The target is thioredoxin from Carnobacteriaceae: MLNRGNYEEDIKEFIEITAEELEEKLASGEEAIVYIGKPVCPYCRKFVPKLDNVRKEQGLTIHYVNSQDTPTNPALQSIRAKMGVALVPSMVTVDGPGRFTNLNIDSSTSEEELIAVLRK

The starting binder is a nanobody, numbered sequentially along its chain: QVQLQESGGGLVQAGGSLTLSCAVSGLTFKHYAMGWFRQAPGKEREFVAAIDWSGSTTYYTDSVKGRFTISRDNAKNTVFLQMNSLKPEDTAVYYCAALRPRYGNRPLEPEAYRYWGQGTQVTVSS

Predicted structure:
């Protein structure tokens, strides 16, 4: 399909954070909506255009953690294990100090389904 | 611990100007849209202005358009409200607040904001 796979364009309005910054948000309890994924992942490339459409329509602030370096980055390994993020694309929300929810989405999750899980 | 601390309020004559500041600590300020609200005695808290996390999009209630300017300095974790051409009707306690991530399309609603300052009094004499 046309222009499929322009990952950088699709994520440009997300706020990129590090694994360390995500850990800090979890500790402090700052509310956050977090997408975890990587540019080389075909499922992530399928997912992010849908997520960006939902972001626009619902006026969401979405943080992005680039998972590409997980094999060599202990902070990524740690936070992903803590939050149950075995596969990407994944989404989690931080809802209070030490409290998070794994939304259990995958690349086939529809925009309507995304809206439903994020409205809560 | 999150703190939003307003300053810059005071007594001013009609037609005058004030700049309010809100210093933010305990959260990642650059990731939050911020708002200003005000509450006059005997009235409900009302929306004044809001600014998105990047500073590129601003919102104003109709009664302050052209007179008030919201801005932010992400390096100093501070949001500002420049108030010009002040009127007695602007007399209120002014609150800054940080918008919840799920409510970016509802910046006018106080319920969309998670963290609030304690307020600063602005009094405009005729």
């Amino acid at each position: 399909m046309l222009n499929r796979g322009n990952y950088e364009e699709d994520i440009k309005e997300f706020i990129e954070i590090t694994a360390e910054e995500l850990e800090e948000k979890l500790a402090s309890g700052e509310e956050a909506i977090v997408y975890i994924g990587k540019p080389v992942c075909p499922y992530c490339r399928k997912f992010v255009p849908k997520l960006d459409n939902v972001r626009k329509e619902q006026g969401l602030t979405i943080h992005y953690v680039n998972s590409q370096d997980t094999p060599t980055n202990p902070a990524l390994q740690s936070i992903r294990a803590k939050m149950g993020v075995a596969l990407v694309p994944s989404m989690v929300t931080v809802d209070g100090p030490g409290r998070f929810t794994n939304l259990n989405i995958d690349s086939s999750t529809s925009e309507e389904e995304l809206i439903a899980v994020l409205r809560k | 611990q999150v703190q939003l601390q307003e300053s810059g309020g005071g007594l001013v004559q009609a037609g005058g100007s004030l700049t309010l500041s809100c210093a933010v600590s305990g959260l990642t300020f650059k990731h939050y849209a911020m708002g200003w609200f005000r509450q006059a005695p005997g009235k409900e808290r009302e929306f004044v202005a809001a600014i998105d996390w990047s500073g590129s999009t601003t919102y104003y209630t109709d009664s302050v358009k052209g007179r008030f300017t919201i801005s932010r300095d992400n390096a100093k974790n501070t949001v500002f409200l420049q108030m010009n051409s002040l009127k007695p009707e602007d007399t209120a306690v002014y609150y800054c607040a940080a918008l919840r991530p799920r409510y970016g399309n509802r910046p006018l609603e106080p319920e969309a904001y998670r963290y609030w300052g304690q307020g600063t009094q602005v009094t405009v004499s005729s």

All structures and binding effects described here are predicted by computation, and none has been measured in a laboratory.

We begin with G104N, in the nanobody's CDR3, which is predicted to impair binding. The glycine makes a backbone-to-backbone hydrogen bond with G59 in a target loop, while the asparagine variant cannot be placed reliably on the target. Glycine allows close approaches and unusual backbone angles, and either could matter here. The starting design remains the parent, the best design so far.

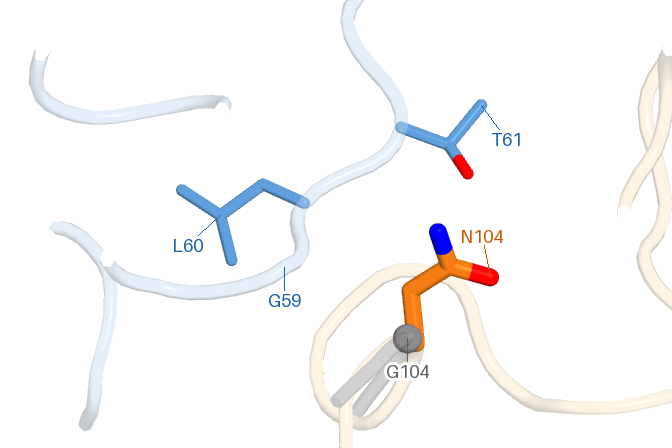
G104N near target G59, L60 and T61, with the old side chain in gray, the new one in orange and the target's residues in blue. Only one of the repeated predictions is pictured each time, with dashes for its possible hydrogen bonds; the text follows the consensus of the predictions, so the two can differ.

The variant H31A/R102L/R114Y is expected to reduce affinity. In the parent, CDR1's H31 rests against target I15, K25 and H63 and hydrogen-bonds to K25. In CDR3, R102 touches target I33, forms a salt bridge with D95 and hydrogen-bonds to the L118 backbone, while R114 pairs with target E31. The replacements cannot form those salt bridges, but the variant's binding mode is uncertain and no single edit can be blamed.

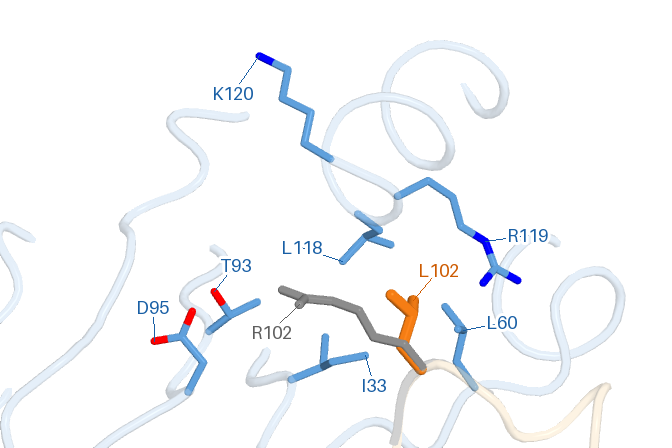
R102L among target I33, D95, L118 and K120.

With G104N/N105S, predicted binding is reduced. The parent's N105 lies against Q58, on a target helix, and hydrogen-bonds to its backbone. No dependable complex emerges for the variant. Since G104N is already unfavorable alone, we learn little about the serine.

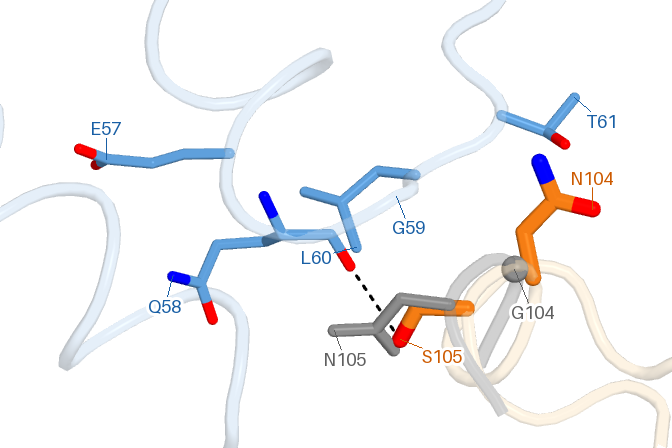
G104N/N105S beside target E57 through T61.

R100H/R102K, both in CDR3, is predicted to be deleterious. The parent's arginines form salt bridges with target E31 and D95, respectively. Histidine is shorter and mostly uncharged, and lysine keeps the charge but offers fewer hydrogen-bonding options. Either could weaken the pairing, though the model leaves the new contacts unresolved.

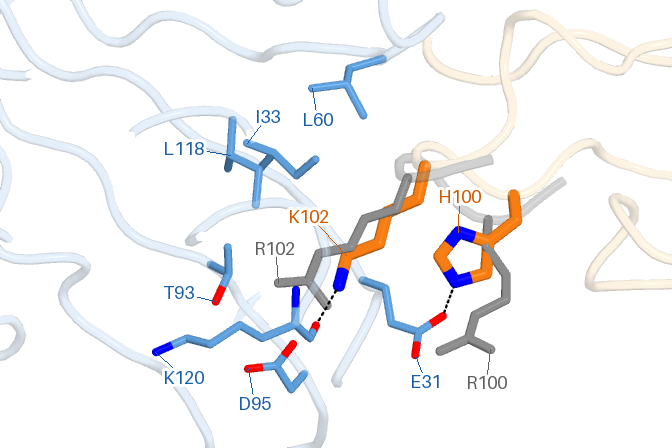
R100H/R102K near target E31, I33 and D95.

The G104A variant is expected to be a weaker binder. It adds only a methyl group where the binder's backbone meets target G59, yet its placement becomes uncertain. Together with G104N, this suggests a preference for glycine itself, perhaps because of the loop shape it permits.

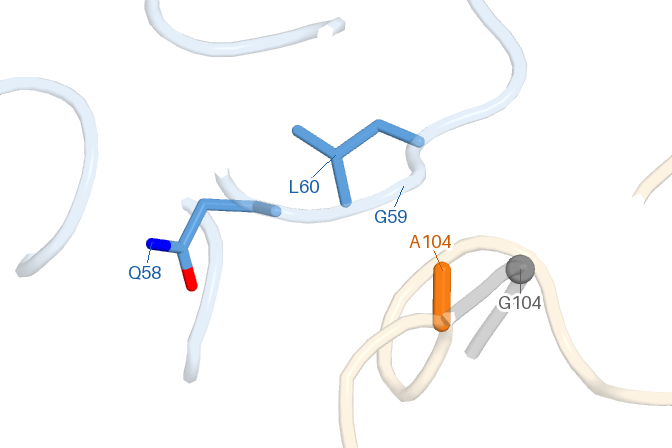
G104A next to target Q58, G59 and L60.

R102Y is predicted to improve binding greatly. The arginine's salt bridge to target D95 and its hydrogen bond to the L118 backbone are gone. The tyrosine keeps the contact with I33, on a target strand, and also lies against L118 and K120. An aromatic ring probably suits these aliphatic surfaces better than a charged group does, and it takes a positive charge away from the target lysine's neighborhood. This variant becomes the parent.

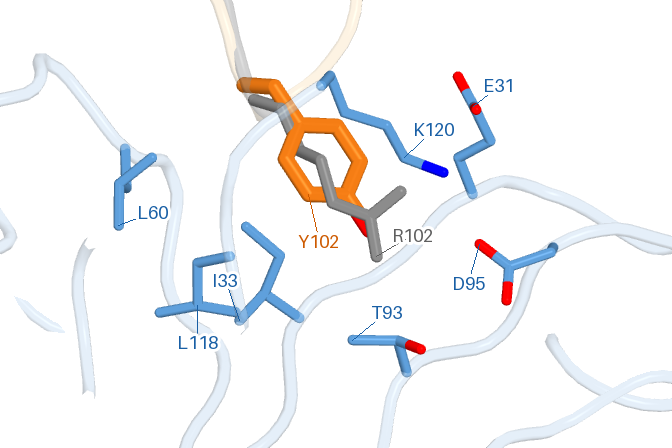
R102Y amid target I33, D95, L118 and K120.

For L27F/W53T, predicted binding is improved. In this parent, CDR1's L27 only grazes target E30, whereas phenylalanine settles against it. In CDR2, threonine maintains the contact that tryptophan made with target I15, so a large ring seems unnecessary there. Fuller packing on E30 may contribute, but the edits are not tested separately. Both are carried forward.

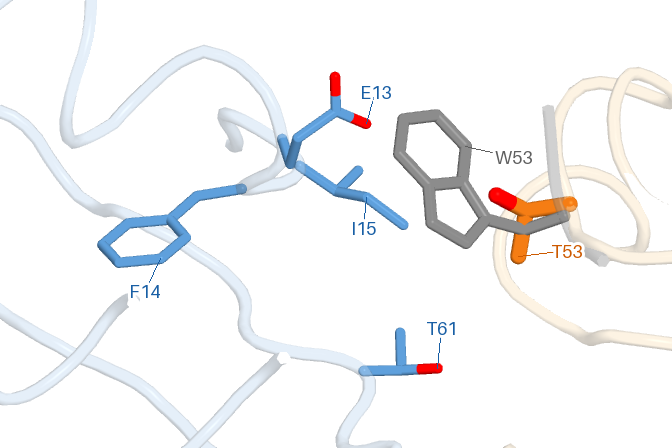
W53T near target F14, I15 and T61.

Y32N/T53V/N105K is expected to enhance affinity. In CDR1, asparagine preserves the tyrosine's hydrogen bond to target E30. Valine at binder position 53 only brushes target I15 and T61. The lysine still lies along target Q58 and G59 but gives up the asparagine's hydrogen bond, which in this parent goes to the E57 backbone. These contacts do not explain the gain. Attraction between the lysine and acidic E57 is conceivable, though no salt bridge is seen. All three edits pass into the new parent.

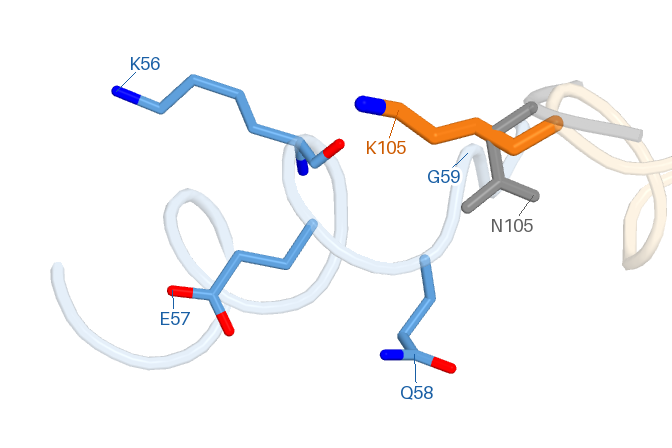
N105K alongside target K56, E57, Q58 and G59.

F27P/Y102F/R114Y is predicted to impair binding severely. It replaces the ring resting on target E30 with proline and removes the hydroxyl from the tyrosine at target I33, L118 and K120. It also removes an arginine that now both pairs with target E31 and hydrogen-bonds to the G29 backbone. The resulting complex is too uncertain to interpret, so we cannot conclude that the hydroxyl matters.

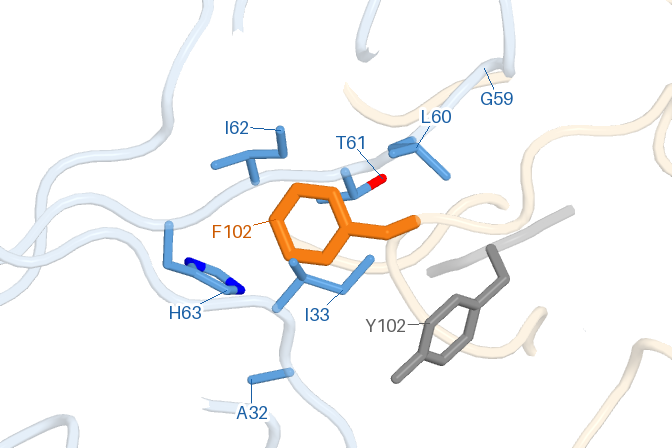
Y102F, with the variant superimposed on the parent's pose, near target I33, L60, T61 and H63.

The variant P101R/R114I is expected to be a much weaker binder. CDR3's P101 sits against target E31 and I33, and its backbone hydrogen-bonds with that of T61. Arginine gives up proline's rigidity, while isoleucine cannot reproduce the salt bridge from R114 to target E31. Both are plausible costs, but the model finds no convincing arrangement in which to check them.

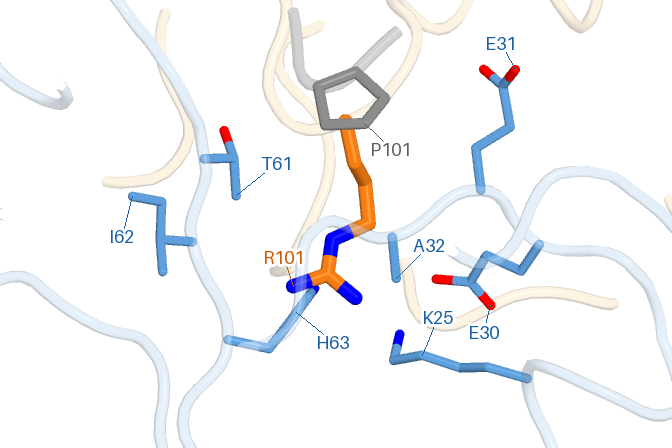
P101R, with the variant overlaid on the parent's pose, near target E30, E31, T61 and H63.

With R100S/G104L, predicted binding is sharply reduced. Serine trades the arginine's salt bridge and packing at target E31 for a hydrogen bond, although it removes a positive charge close to target K120. Leucine keeps the backbone bond to target G59 and adds packing on G59, L60 and T61, so a side chain can be accommodated here.

Elsewhere, binder T28 gains a hydrogen bond to target K25, binder Y102 reaches target E31, and binder P101 gains packing on target T61 while leaving I33. The lost salt bridge or the shifted fit may outweigh the additions, and we cannot separate the two edits.

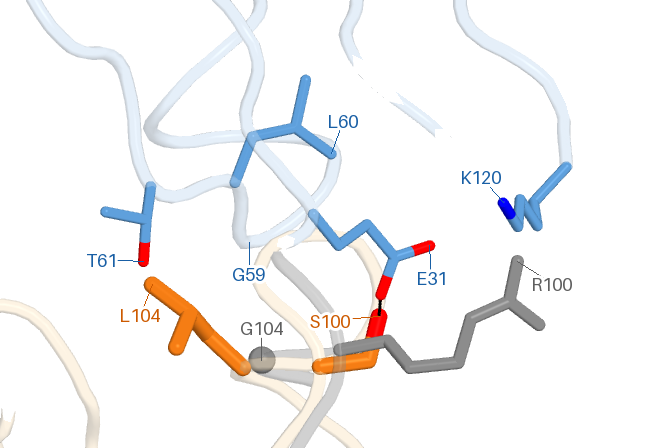
R100S/G104L with target E31, G59, L60, T61 and K120.

K105Y is predicted to be strongly deleterious. Lysine lies along both Q58 and G59 of the target, whereas tyrosine retains only Q58. Binder R100 also loses its packing on target E31, although binder V53 moves against target I15. This helix end may suit a flexible, positively charged side chain better than a rigid ring.

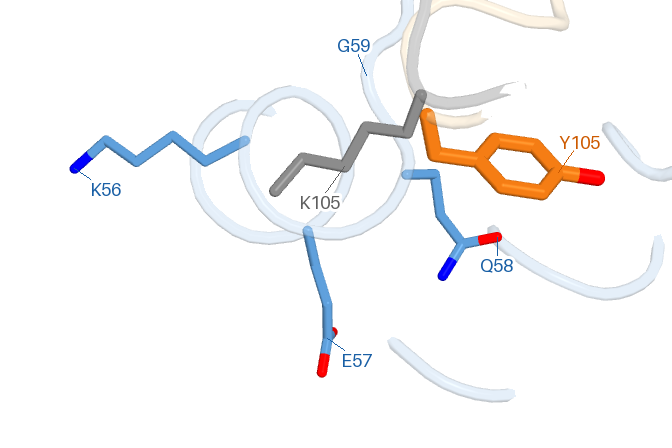
K105Y beside target K56, E57, Q58 and G59.

Y103S/G104T/R114N is expected to reduce affinity substantially. It removes a CDR3 ring that leans on target K120, puts a branched residue at the backbone contact with target G59, and takes away a salt bridge to target E31. With so much changed and no trustworthy model of the complex, the individual costs are unknown.

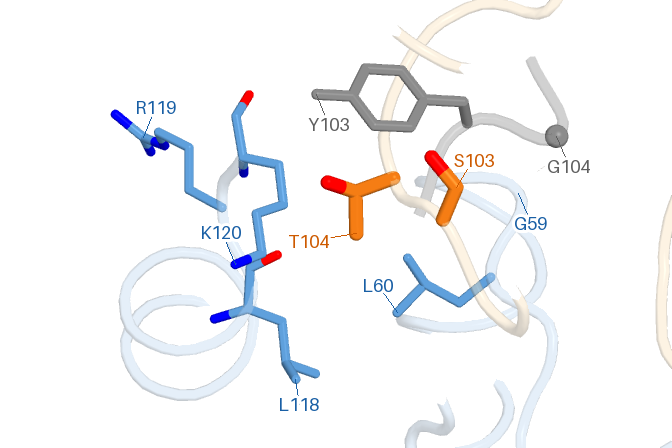
Y103S/G104T, with the variant superimposed on the parent's pose, near target G59, L60, L118 and K120.

For P101G/K105R, predicted binding is far weaker. Arginine conserves the charge beside target Q58 and G59, though with a bulkier tip. Glycine removes the proline ring from target E31 and I33 and probably loosens CDR3. That loosening is a reasonable suspect, but the variant's position is unresolved and the arginine may contribute too.

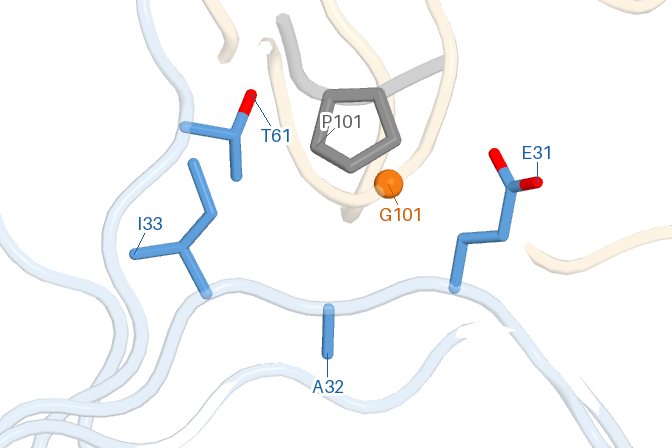
P101G near target E31, A32, I33 and T61.

K105Q is predicted to impair binding markedly. Glutamine keeps the packing on target Q58 and G59 and adds a hydrogen bond to the E57 backbone, while binder Y103 gains one to the backbone of target K120. The contacts alone therefore do not explain the loss. Both glutamine and tyrosine remove the positive charge, which suggests that it helps at this position.

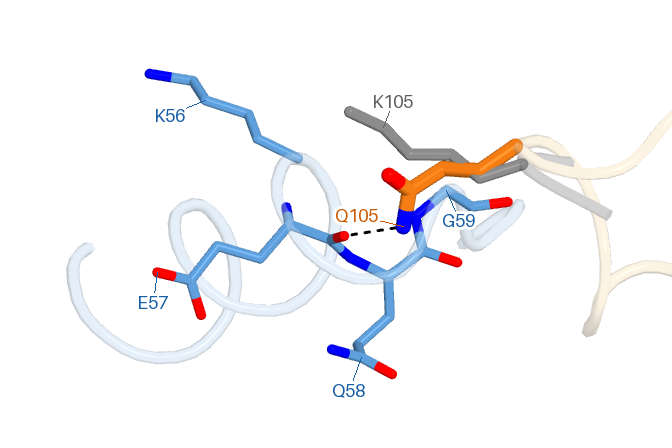
K105Q next to target K56, E57, Q58 and G59.

H31Y is expected to reduce affinity greatly. The parent's histidine fits against target I15 and H63 while hydrogen-bonding to K25. Tyrosine is also aromatic, but it is longer and carries its polar group farther out, and the variant has no well-defined docking position. The site may depend on histidine's particular size and hydrogen-bonding geometry.

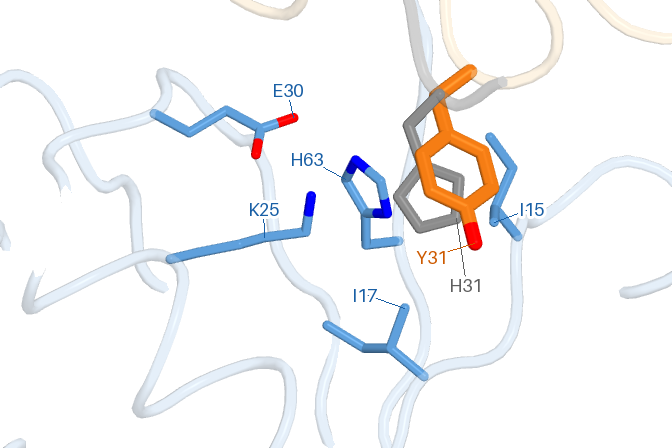
H31Y among target I15, K25, E30 and H63.

F27L/H31N/K105R is predicted to be highly deleterious. It returns the binder's contact with target E30 to leucine, replaces the histidine ring at target I15, K25 and H63 with an amide, and puts arginine beside target Q58 and G59. The new contacts cannot be established. The result fits a preference for histidine at binder position 31 without isolating it.

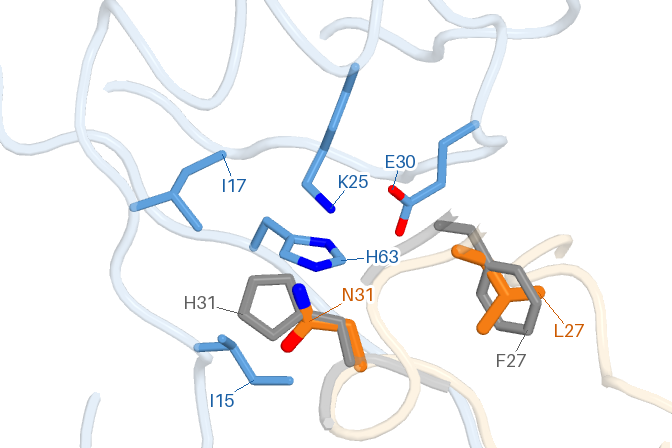
F27L/H31N near target I15, K25, E30 and H63.

With G104E, we expect a far weaker binder. Glutamate brings both bulk and negative charge to the backbone contact with target G59, and the model no longer settles on a reliable complex. Since neutral asparagine and alanine are also unfavorable in the starting design, losing glycine is a likelier common cause than charge.

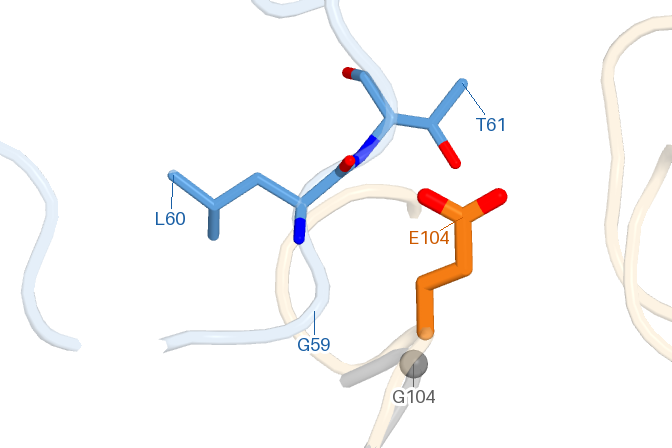
G104E, with the variant overlaid on the parent's pose, beside target G59, L60 and T61.

The best design overall carries L27F/Y32N/W53V/R102Y/N105K. It has a confidently modelled interface and is predicted to bind far better than the starting nanobody: QVQLQESGGGLVQAGGSLTLSCAVSGFTFKHNAMGWFRQAPGKEREFVAAIDVSGSTTYYTDSVKGRFTISRDNAKNTVFLQMNSLKPEDTAVYYCAALRPYYGKRPLEPEAYRYWGQGTQVTVSS

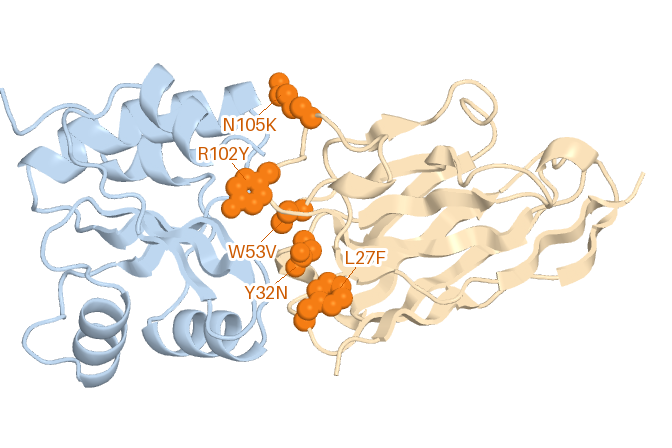
The whole final complex, with the target in pale blue, the binder in pale orange and the side chains that differ from the start as orange spheres.

So what does this target want from a binder? In CDR3, the predictions favor tyrosine over arginine at position 102, against target I33, L118 and K120, even at the cost of a salt bridge. They favor glycine at 104, where the backbone meets target G59, and lysine at 105, along target Q58 and G59. They also support keeping the binder's R100 and R114 paired with target E31, its P101 against target I33 and T61, and its Y103 on target K120, though these are changed only in combinations.

In CDR1, the predictions favor histidine at 31, between target I15, K25 and H63. Target E30 is met by packing from binder F27 and hydrogen bonds from binder T28 and N32, although the individual contributions are not isolated. CDR2 position 53 appears to tolerate a small side chain.

The predictions argue against adding a side chain at binder position 104, enlarging 31 to tyrosine, neutralizing 105 or stripping the positive charges that face target E31. Extra contacts are no guarantee of better predicted binding when the edits that bring them remove one of these features.